# Antibody Fv substitutions against an LprI-like protein

The target is a lysozyme inhibitor LprI-like N-terminal domain-containing protein from Pseudomonadota.

Target sequence: MLLLLSGIAPAASFSCSSASSPDEKAICADRELSEKDVRMATTYDMLRKVVLMGGRGALQDEQTAWLQKRRECGKNTVCLSHLYDDRINTLDSQYQHIVASLNR

Starting Fv, numbered sequentially along each chain: VH: QVQLVQSGAEVKKPGASVKVSCKASGYTFTDSFINWMRQAPGQGLEWMGWIDSENGATTYADKFQGRVTFTLDTSISTAYMELSRLRSDDTAVYYCARNDYKSGVSGAFIIWGQGTLVTVSS VL: DVVMTQSPLSLPVTLGQPASISCRSSQSVVNSLGLTFLHWYLQKPGQSPQLLIYEVSKRFSGVPDRFSGSGSGTDFTLKISRVEAEDVGVYYCMQEVIIPITFGQGTKLEIK

Predicted complex (target, then binder):
Amino acid sequence: MLLLLSGIAPAASFSCSSASSPDEKAICADRELSEKDVRMATTYDMLRKVVLMGGRGALQDEQTAWLQKRRECGKNTVCLSHLYDDRINTLDSQYQHIVASLNR
Amino acid sequence: QVQLVQSGAEVKKPGASVKVSCKASGYTFTDSFINWMRQAPGQGLEWMGWIDSENGATTYADKFQGRVTFTLDTSISTAYMELSRLRSDDTAVYYCARNDYKSGVSGAFIIWGQGTLVTVSS
Amino acid sequence: DVVMTQSPLSLPVTLGQPASISCRSSQSVVNSLGLTFLHWYLQKPGQSPQLLIYEVSKRFSGVPDRFSGSGSGTDFTLKISRVEAEDVGVYYCMQEVIIPITFGQGTKLEIK
């Protein structure tokens, strides 16, 4: 019996059926890395919407540089895990600074 | 060469509305903020707000909230600012300015329109 | 609102001499990413503003190296090492960290 899976989103923030690089394949195969990837991507997307003009550009540049570092981990899950933890902590800290600085 | 070309000068009576256009020449509005400023005669620059070309979201300075509307027509690369219930102290040169947040110059305004004089007189 | 206070408001300068313009913000203009989004514009007579310096000290493309920016926190300075005739106009600092975006009052530079 063939089951049609209508656009099931992978555990990661990117399509795991399209994963082609060693880092993406490793993330898709590891539940903890996939969960970290979704958290990181969600935090990034929310932060991107609340920063101002210059902040959006700078945040996107940081993310691009971070994705290059992630690619350099290859399939090394220890490297990937530390990289995700560091990125999540950085994004969370930046978001908390915005919340603290809201000037009503 | 990228330019922002604004509509011509306007003379309005108090209580009327004005709509200023800002057309990109040689480029389309992608990944940018279109900002609106004004400058009363002999005075400094005042920010009115922006429209985000990515999603059409607008942010207005509180002073203009409820009187100003920004719109964007991407098919003709034109942004619009409409200011309603005009008063004599709305007499100013109105500028559009563009920030391309992928340009590497932060939120700085690298391209400005030539300005549109709006005169409000009874 | 972040108040940007420029000093002086009028700056007559002898051609070839240095000039210095102060800009002070009423609160920090460092954003959540640790970047200082303080920019300087020049409005030459009869023209629209043009970008000179972004992020405190970075010269925009085509801006002569006689222009320099410095500062941190709430205190910022624009310097012109040798004023030329083409430098005449009104200089504005701007912050884009906290809505509303705000400009200084302007400093009018004139050749005396």

Every structure and binding outcome here is a computational prediction, not a measurement.

## VH Tyr101 to Thr

In the model, the VH Tyr101 to Thr mutant looks like a worse binder than the starting design. Tyr101, in CDR-H3, lies against target Arg56 and Gln60, and threonine is probably too short to cover that surface. The mutant cannot be placed reliably on the target, and the start remains the working design.

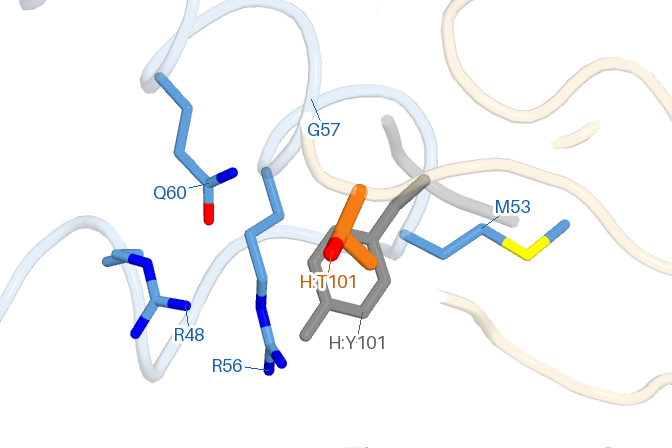
VH Tyr101 (gray) to Thr (orange), with target residues including Arg56 and Gln60 in blue. These views use one predicted model apiece and draw its polar contacts as dashes; the text follows the consensus of the predictions, so the two can differ.

## VL Leu33 to Phe

Status of VL Leu33 to Phe: predicted affinity improves over the working design. In CDR-L1, leucine meets target Gly55, Ala58, Leu59 and Gln94. Phenylalanine keeps these and adds Val51 and Glu62, suggesting that the ring fills this partly hydrophobic patch more completely. VL Phe33 carries forward.

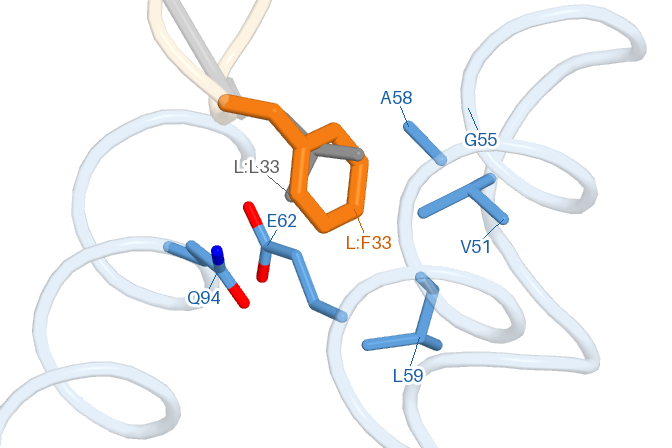
VL Leu33 to Phe, with target Val51, Ala58, Leu59 and Glu62.

## VH Asn99 to Gln

Checked in silico, VH Asn99 to Gln looks like a major downgrade from the working design. Asn99 sits against target Met53, while the mutant has no dependable binding pose. Glutamine keeps the amide but adds a methylene, so space here may be tight. Asn99 stays.

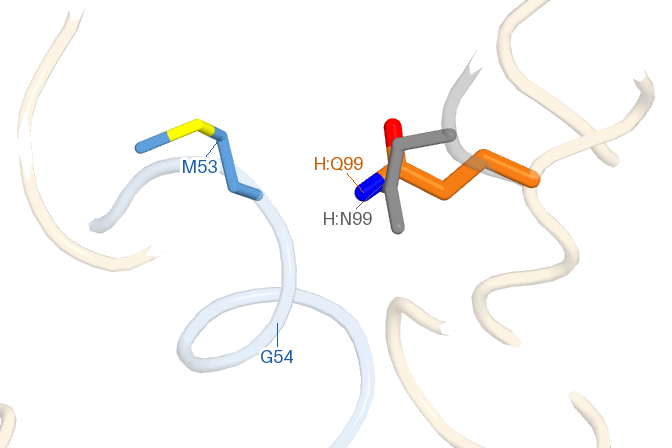
VH Asn99 to Gln, with target Met53 and Gly54.

## VH Tyr101 to Leu

Here VH Tyr101 to Leu is examined. Predicted binding is greatly diminished. In the working design, tyrosine contacts target Arg56 and Gln60 and hydrogen-bonds to Arg56. Leucine offers neither a flat ring nor a hydroxyl, which may explain the loss, although its placement is uncertain. Tyr101 stays.

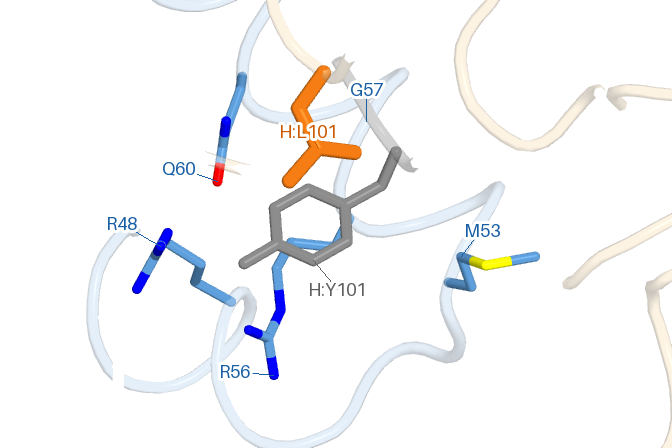
VH Tyr101 to Leu, with target Arg56 and Gln60.

## VH Lys102 to Leu and VL Phe33 to Ile

Relative to the working design, VH Lys102 to Leu with VL Phe33 to Ile sharply weakens the predicted association. Lys102 only grazes target Gln60, whereas Phe33 covers the broad patch around target Leu59. Losing the ring is a plausible cause, but the substitutions are not separated and the modelled complex is unreliable. Neither is kept.

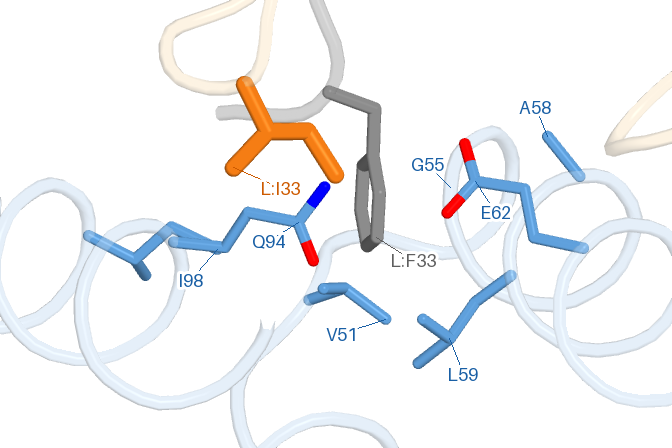
VL Phe33 to Ile, with target Val51, Ala58 and Leu59.

## VH Asn55 to Tyr and VH Ile110 to Asp

The mutant combining VH Asn55 to Tyr and VH Ile110 to Asp is predicted to bind better than the working design. Asn55 has no consistent partner, whereas Tyr55 reaches from CDR-H2 to hydrogen-bond with target Arg48 and rest against Lys49 and Arg56. Position 110 makes no lasting target contact as either residue, but could contribute indirectly, so the gain belongs to the pair. Both carry forward.

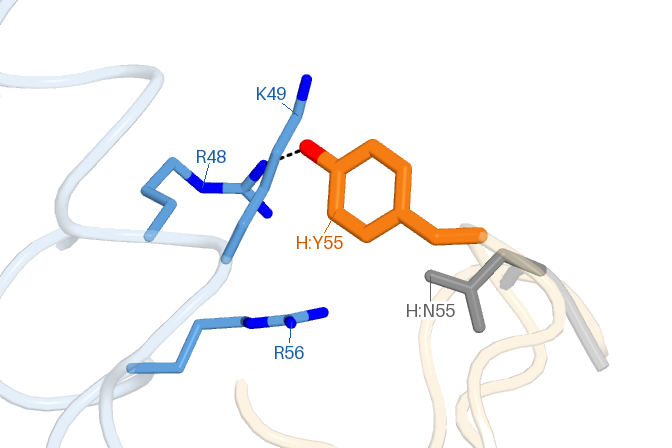
VH Asn55 to Tyr, with target Arg48, Lys49 and Arg56.

## VH Glu54 to Met

Status of VH Glu54 to Met: computed affinity falls below that of the working design. Glutamate forms salt bridges with target Arg48 and Arg56, while neutral methionine only brushes Arg48. Lost charge pairing is the likely cost. Glu54 stays.

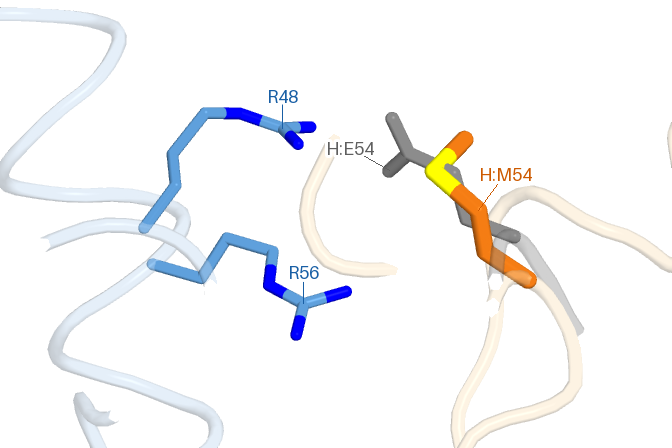
VH Glu54 to Met, with target Arg48 and Arg56.

## VL Ser32 to Ile

Checked in silico, VL Ser32 to Ile looks like an upgrade on the working design. Serine contacts target His97, while isoleucine spans Gln94, His97 and Ile98, probably burying more nonpolar surface along this helix. Elsewhere, VL Glu96 gains contact with target Met53 and a hydrogen bond to its backbone. Ile32 carries forward.

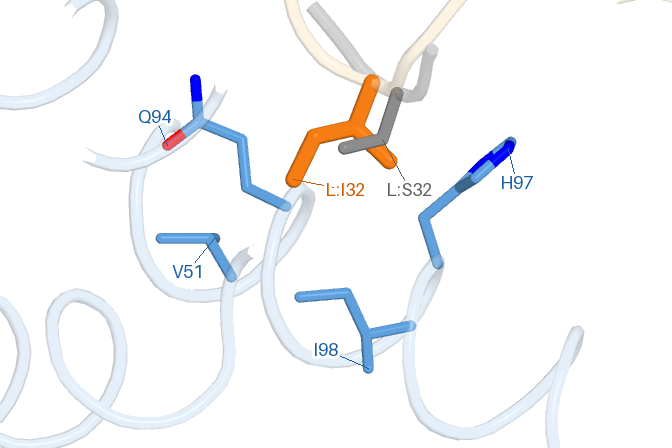
VL Ser32 to Ile, with target Gln94, His97 and Ile98.

## VH Tyr55 to Val

Here VH Tyr55 to Val is examined. Modelled binding is weaker than in the working design. Valine loses the contacts with target Arg48 and Arg56 and scarcely reaches Lys49, while VL Glu96 loses its hold on target Met53. VH Tyr101 gains a hydrogen bond to Arg48, apparently too little to offset a short, nonpolar side chain beside this basic patch. Tyr55 stays.

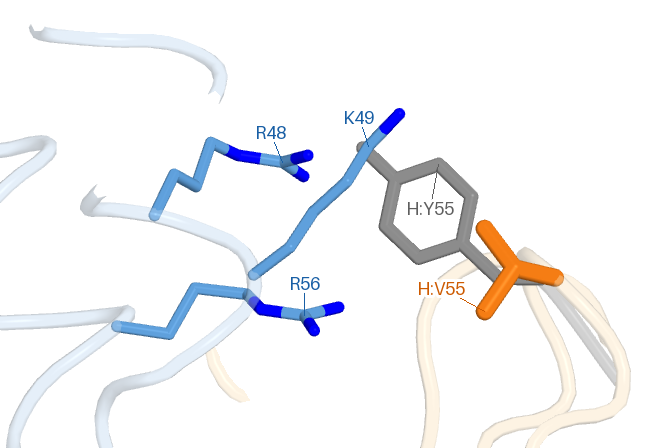
VH Tyr55 to Val, with target Arg48, Lys49 and Arg56.

## VH Asp52 to Ser and VL Val97 to Ala

Relative to the working design, VH Asp52 to Ser with VL Val97 to Ala greatly weakens the computed association. Asp52 forms a salt bridge with target Arg56, and Val97 only skims target Leu52. The mutant yields no trustworthy pose. The missing charge seems the likelier cause, though neither substitution is tested alone. Both are dropped.

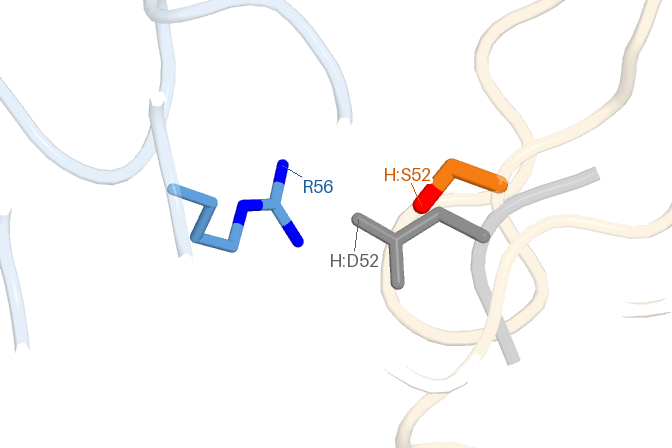
VH Asp52 to Ser, with target Arg56.

## VL Phe37 to Gln

In the model, the VL Phe37 to Gln mutant looks like a better binder than the working design. Phenylalanine rests on target Gly54, and glutamine makes only marginal contact there. The contacts do not explain the gain. Gln37 carries forward.

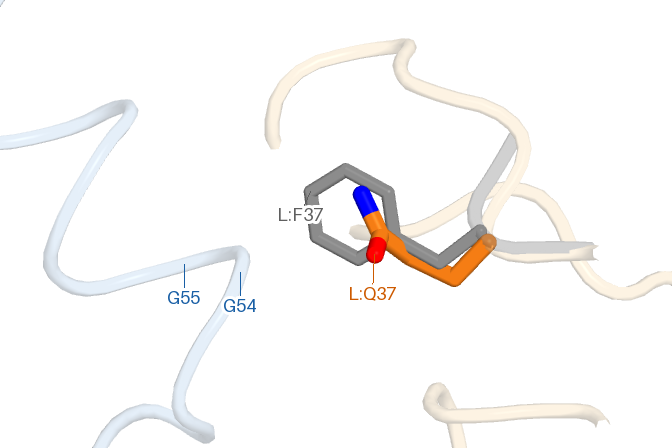
VL Phe37 to Gln, with target Gly54 and Gly55.

## VH Tyr55 to Gln

Status of VH Tyr55 to Gln: predicted affinity is about that of the working design. Glutamine gives up the hydrogen bond to target Arg48 and only lightly touches Arg48, Lys49 and Arg56. VH Tyr101 may compensate, gaining a hydrogen bond to Arg48 and contact with target Gly57. Tyr55 stays, although its ring appears dispensable.

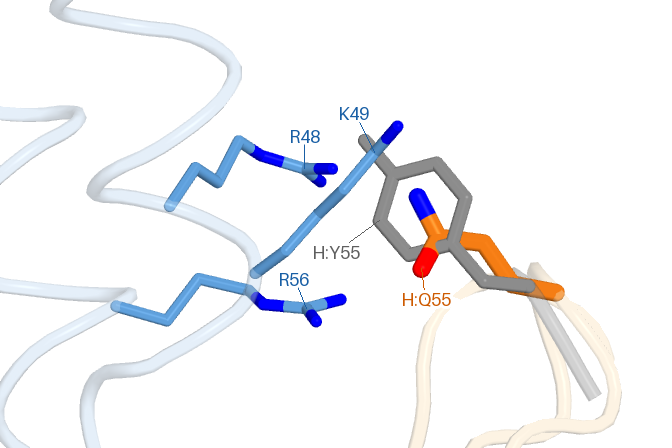
VH Tyr55 to Gln, with target Arg48, Lys49 and Arg56.

## VL Phe33 to Arg

Checked in silico, VL Phe33 to Arg looks like a severe downgrade from the working design. Arginine still meets target Ala58 and Leu59, forms a salt bridge with Glu62 and hydrogen-bonds to Gln94, but loses Val51 and Gly55. VH Tyr101 also gains a hydrogen bond to target Arg48. These polar gains apparently cannot repay losing the ring and placing a charge against nonpolar surface. VL Phe33 stays.

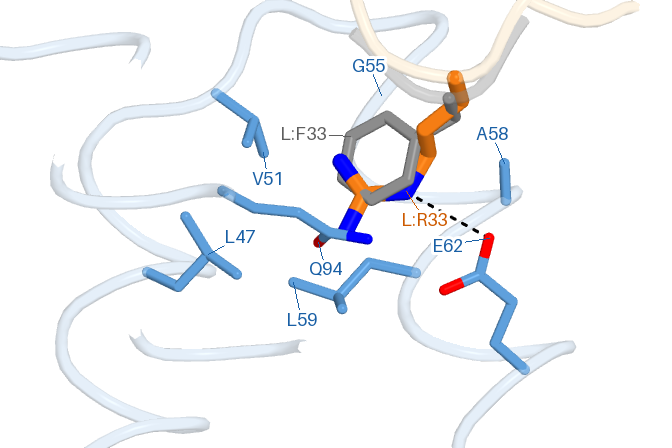
VL Phe33 to Arg, with target Val51, Leu59, Glu62 and Gln94.

## VH Phe33 to Tyr

Here VH Phe33 to Tyr, in CDR-H1, is examined. Predicted binding is diminished relative to the working design. Both rings lie against target Met53 and Arg56, and the mutant adds hydrogen bonds to Arg56 from VH Tyr33 and VH Tyr101. The contacts leave the loss unexplained, though stripping water from the hydroxyl could be costly. VH Phe33 stays.

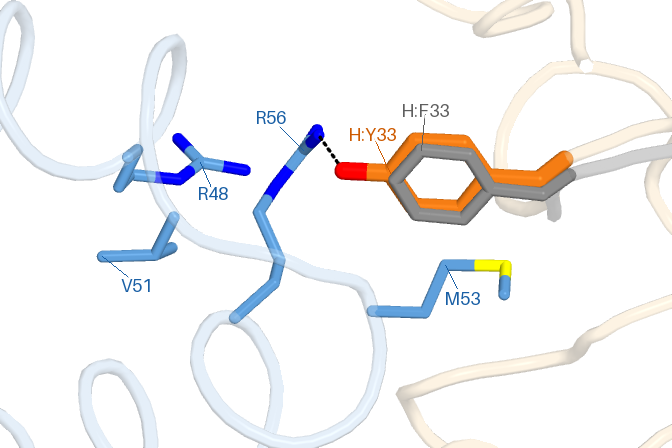
VH Phe33 to Tyr, with target Met53 and Arg56.

## VH Tyr55 to Asp

Relative to the working design, VH Tyr55 to Asp leaves the predicted association essentially unchanged. Aspartate trades tyrosine's contacts for a salt bridge with target Lys49. VH Glu54 also pairs with Lys49, and VH Tyr101 gains a hydrogen bond to target Arg48 and contact with Gly57. Gains and losses seem to balance, and Tyr55 stays.

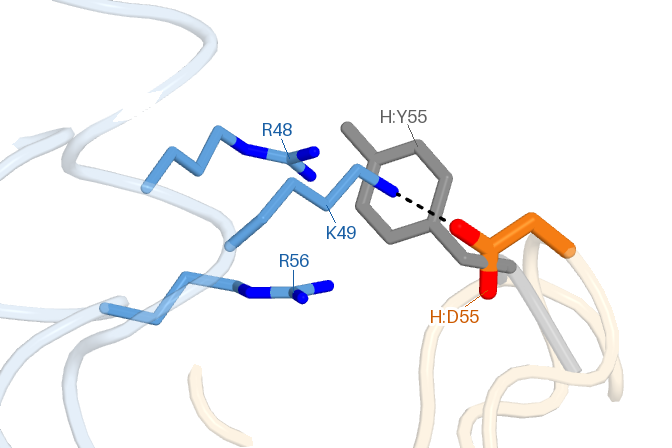
VH Tyr55 to Asp, with target Arg48, Lys49 and Arg56.

## VL Phe33 to Ala

The VL Phe33 to Ala mutant is predicted to bind far worse than the working design. Alanine loses target Val51, Gly55 and Leu59 and hardly reaches Ala58, Glu62 and Gln94. VL Ile32 picks up Val51 and VH Lys102 settles against target Gln60, but neither seems to replace the ring's coverage. VL Phe33 stays.

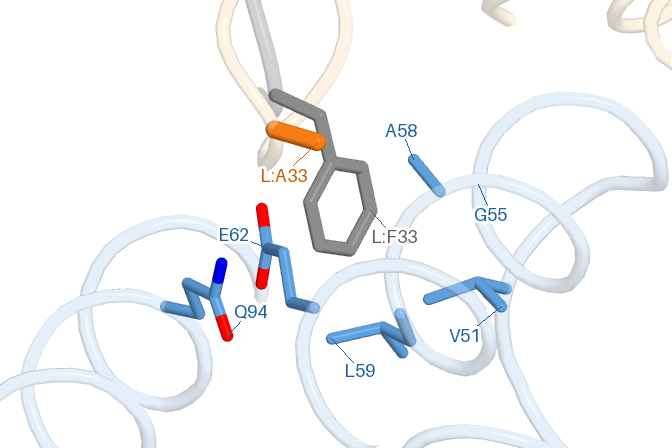
VL Phe33 to Ala, with target Val51, Ala58, Leu59 and Glu62.

## VH Tyr101 to Arg

Status of VH Tyr101 to Arg: computed affinity drops far below that of the working design. Where tyrosine leans on target Arg56, arginine brings two positive charges together. VH Glu54 loses its salt bridges to target Arg48 and Arg56, and VH Tyr55 its hydrogen bond to Arg48, suggesting that repulsion unsettles the surrounding network. Tyr101 stays.

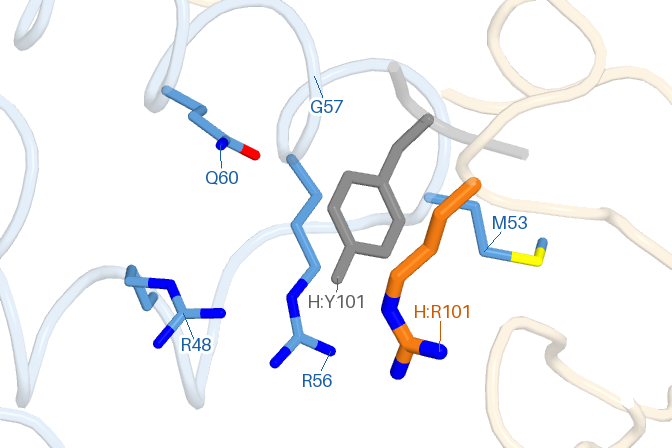
VH Tyr101 to Arg, with target Arg48 and Arg56.

## The resulting design and what the target favors

The best design overall carries VH Tyr55 and Asp110 with VL Ile32, Phe33 and Gln37. It is predicted to bind far better than the start, with a confidently modelled interface.

Final Fv: VH: QVQLVQSGAEVKKPGASVKVSCKASGYTFTDSFINWMRQAPGQGLEWMGWIDSEYGATTYADKFQGRVTFTLDTSISTAYMELSRLRSDDTAVYYCARNDYKSGVSGAFDIWGQGTLVTVSS VL: DVVMTQSPLSLPVTLGQPASISCRSSQSVVNIFGLTQLHWYLQKPGQSPQLLIYEVSKRFSGVPDRFSGSGSGTDFTLKISRVEAEDVGVYYCMQEVIIPITFGQGTKLEIK

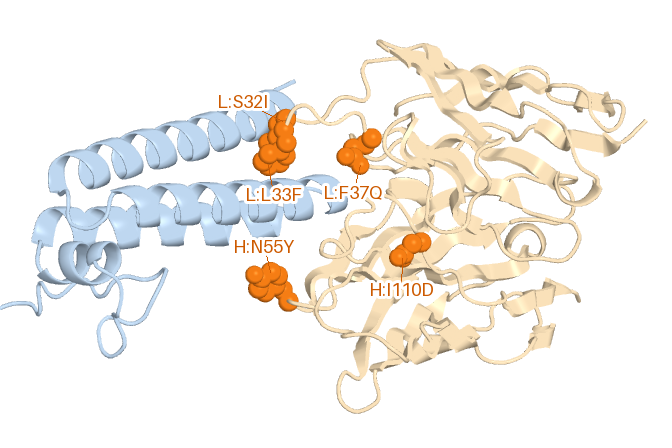
The final complex, with the target pale blue, the binder pale orange and side chains that differ from the start as orange spheres.

The predictions favor acidic side chains at VH 52 and 54, facing the target's basic patch around Arg48 and Arg56. Beside them, VH 101 favors tyrosine over threonine, leucine or arginine. VH 55 accepts tyrosine, glutamine or aspartate, but fares worse with valine.

Around target Leu52 and Met53, the favored design supplies VH Phe33, Asn35, Trp50, Asn99 and Phe109 with VL Ile99, while VL Glu96 hydrogen-bonds to the backbone of target Met53 and Gly54. Even small enlargements, to glutamine at VH 99 or tyrosine at VH 33, are disfavored.

On the neighboring helical surface, the predictions favor hydrophobic bulk: isoleucine at VL 32 and phenylalanine at VL 33. VL 37 prefers glutamine to phenylalanine for unclear reasons. Above all, the models argue against shrinking or charging VL 33, removing the CDR-H2 acids, or putting a positive charge beside target Arg56.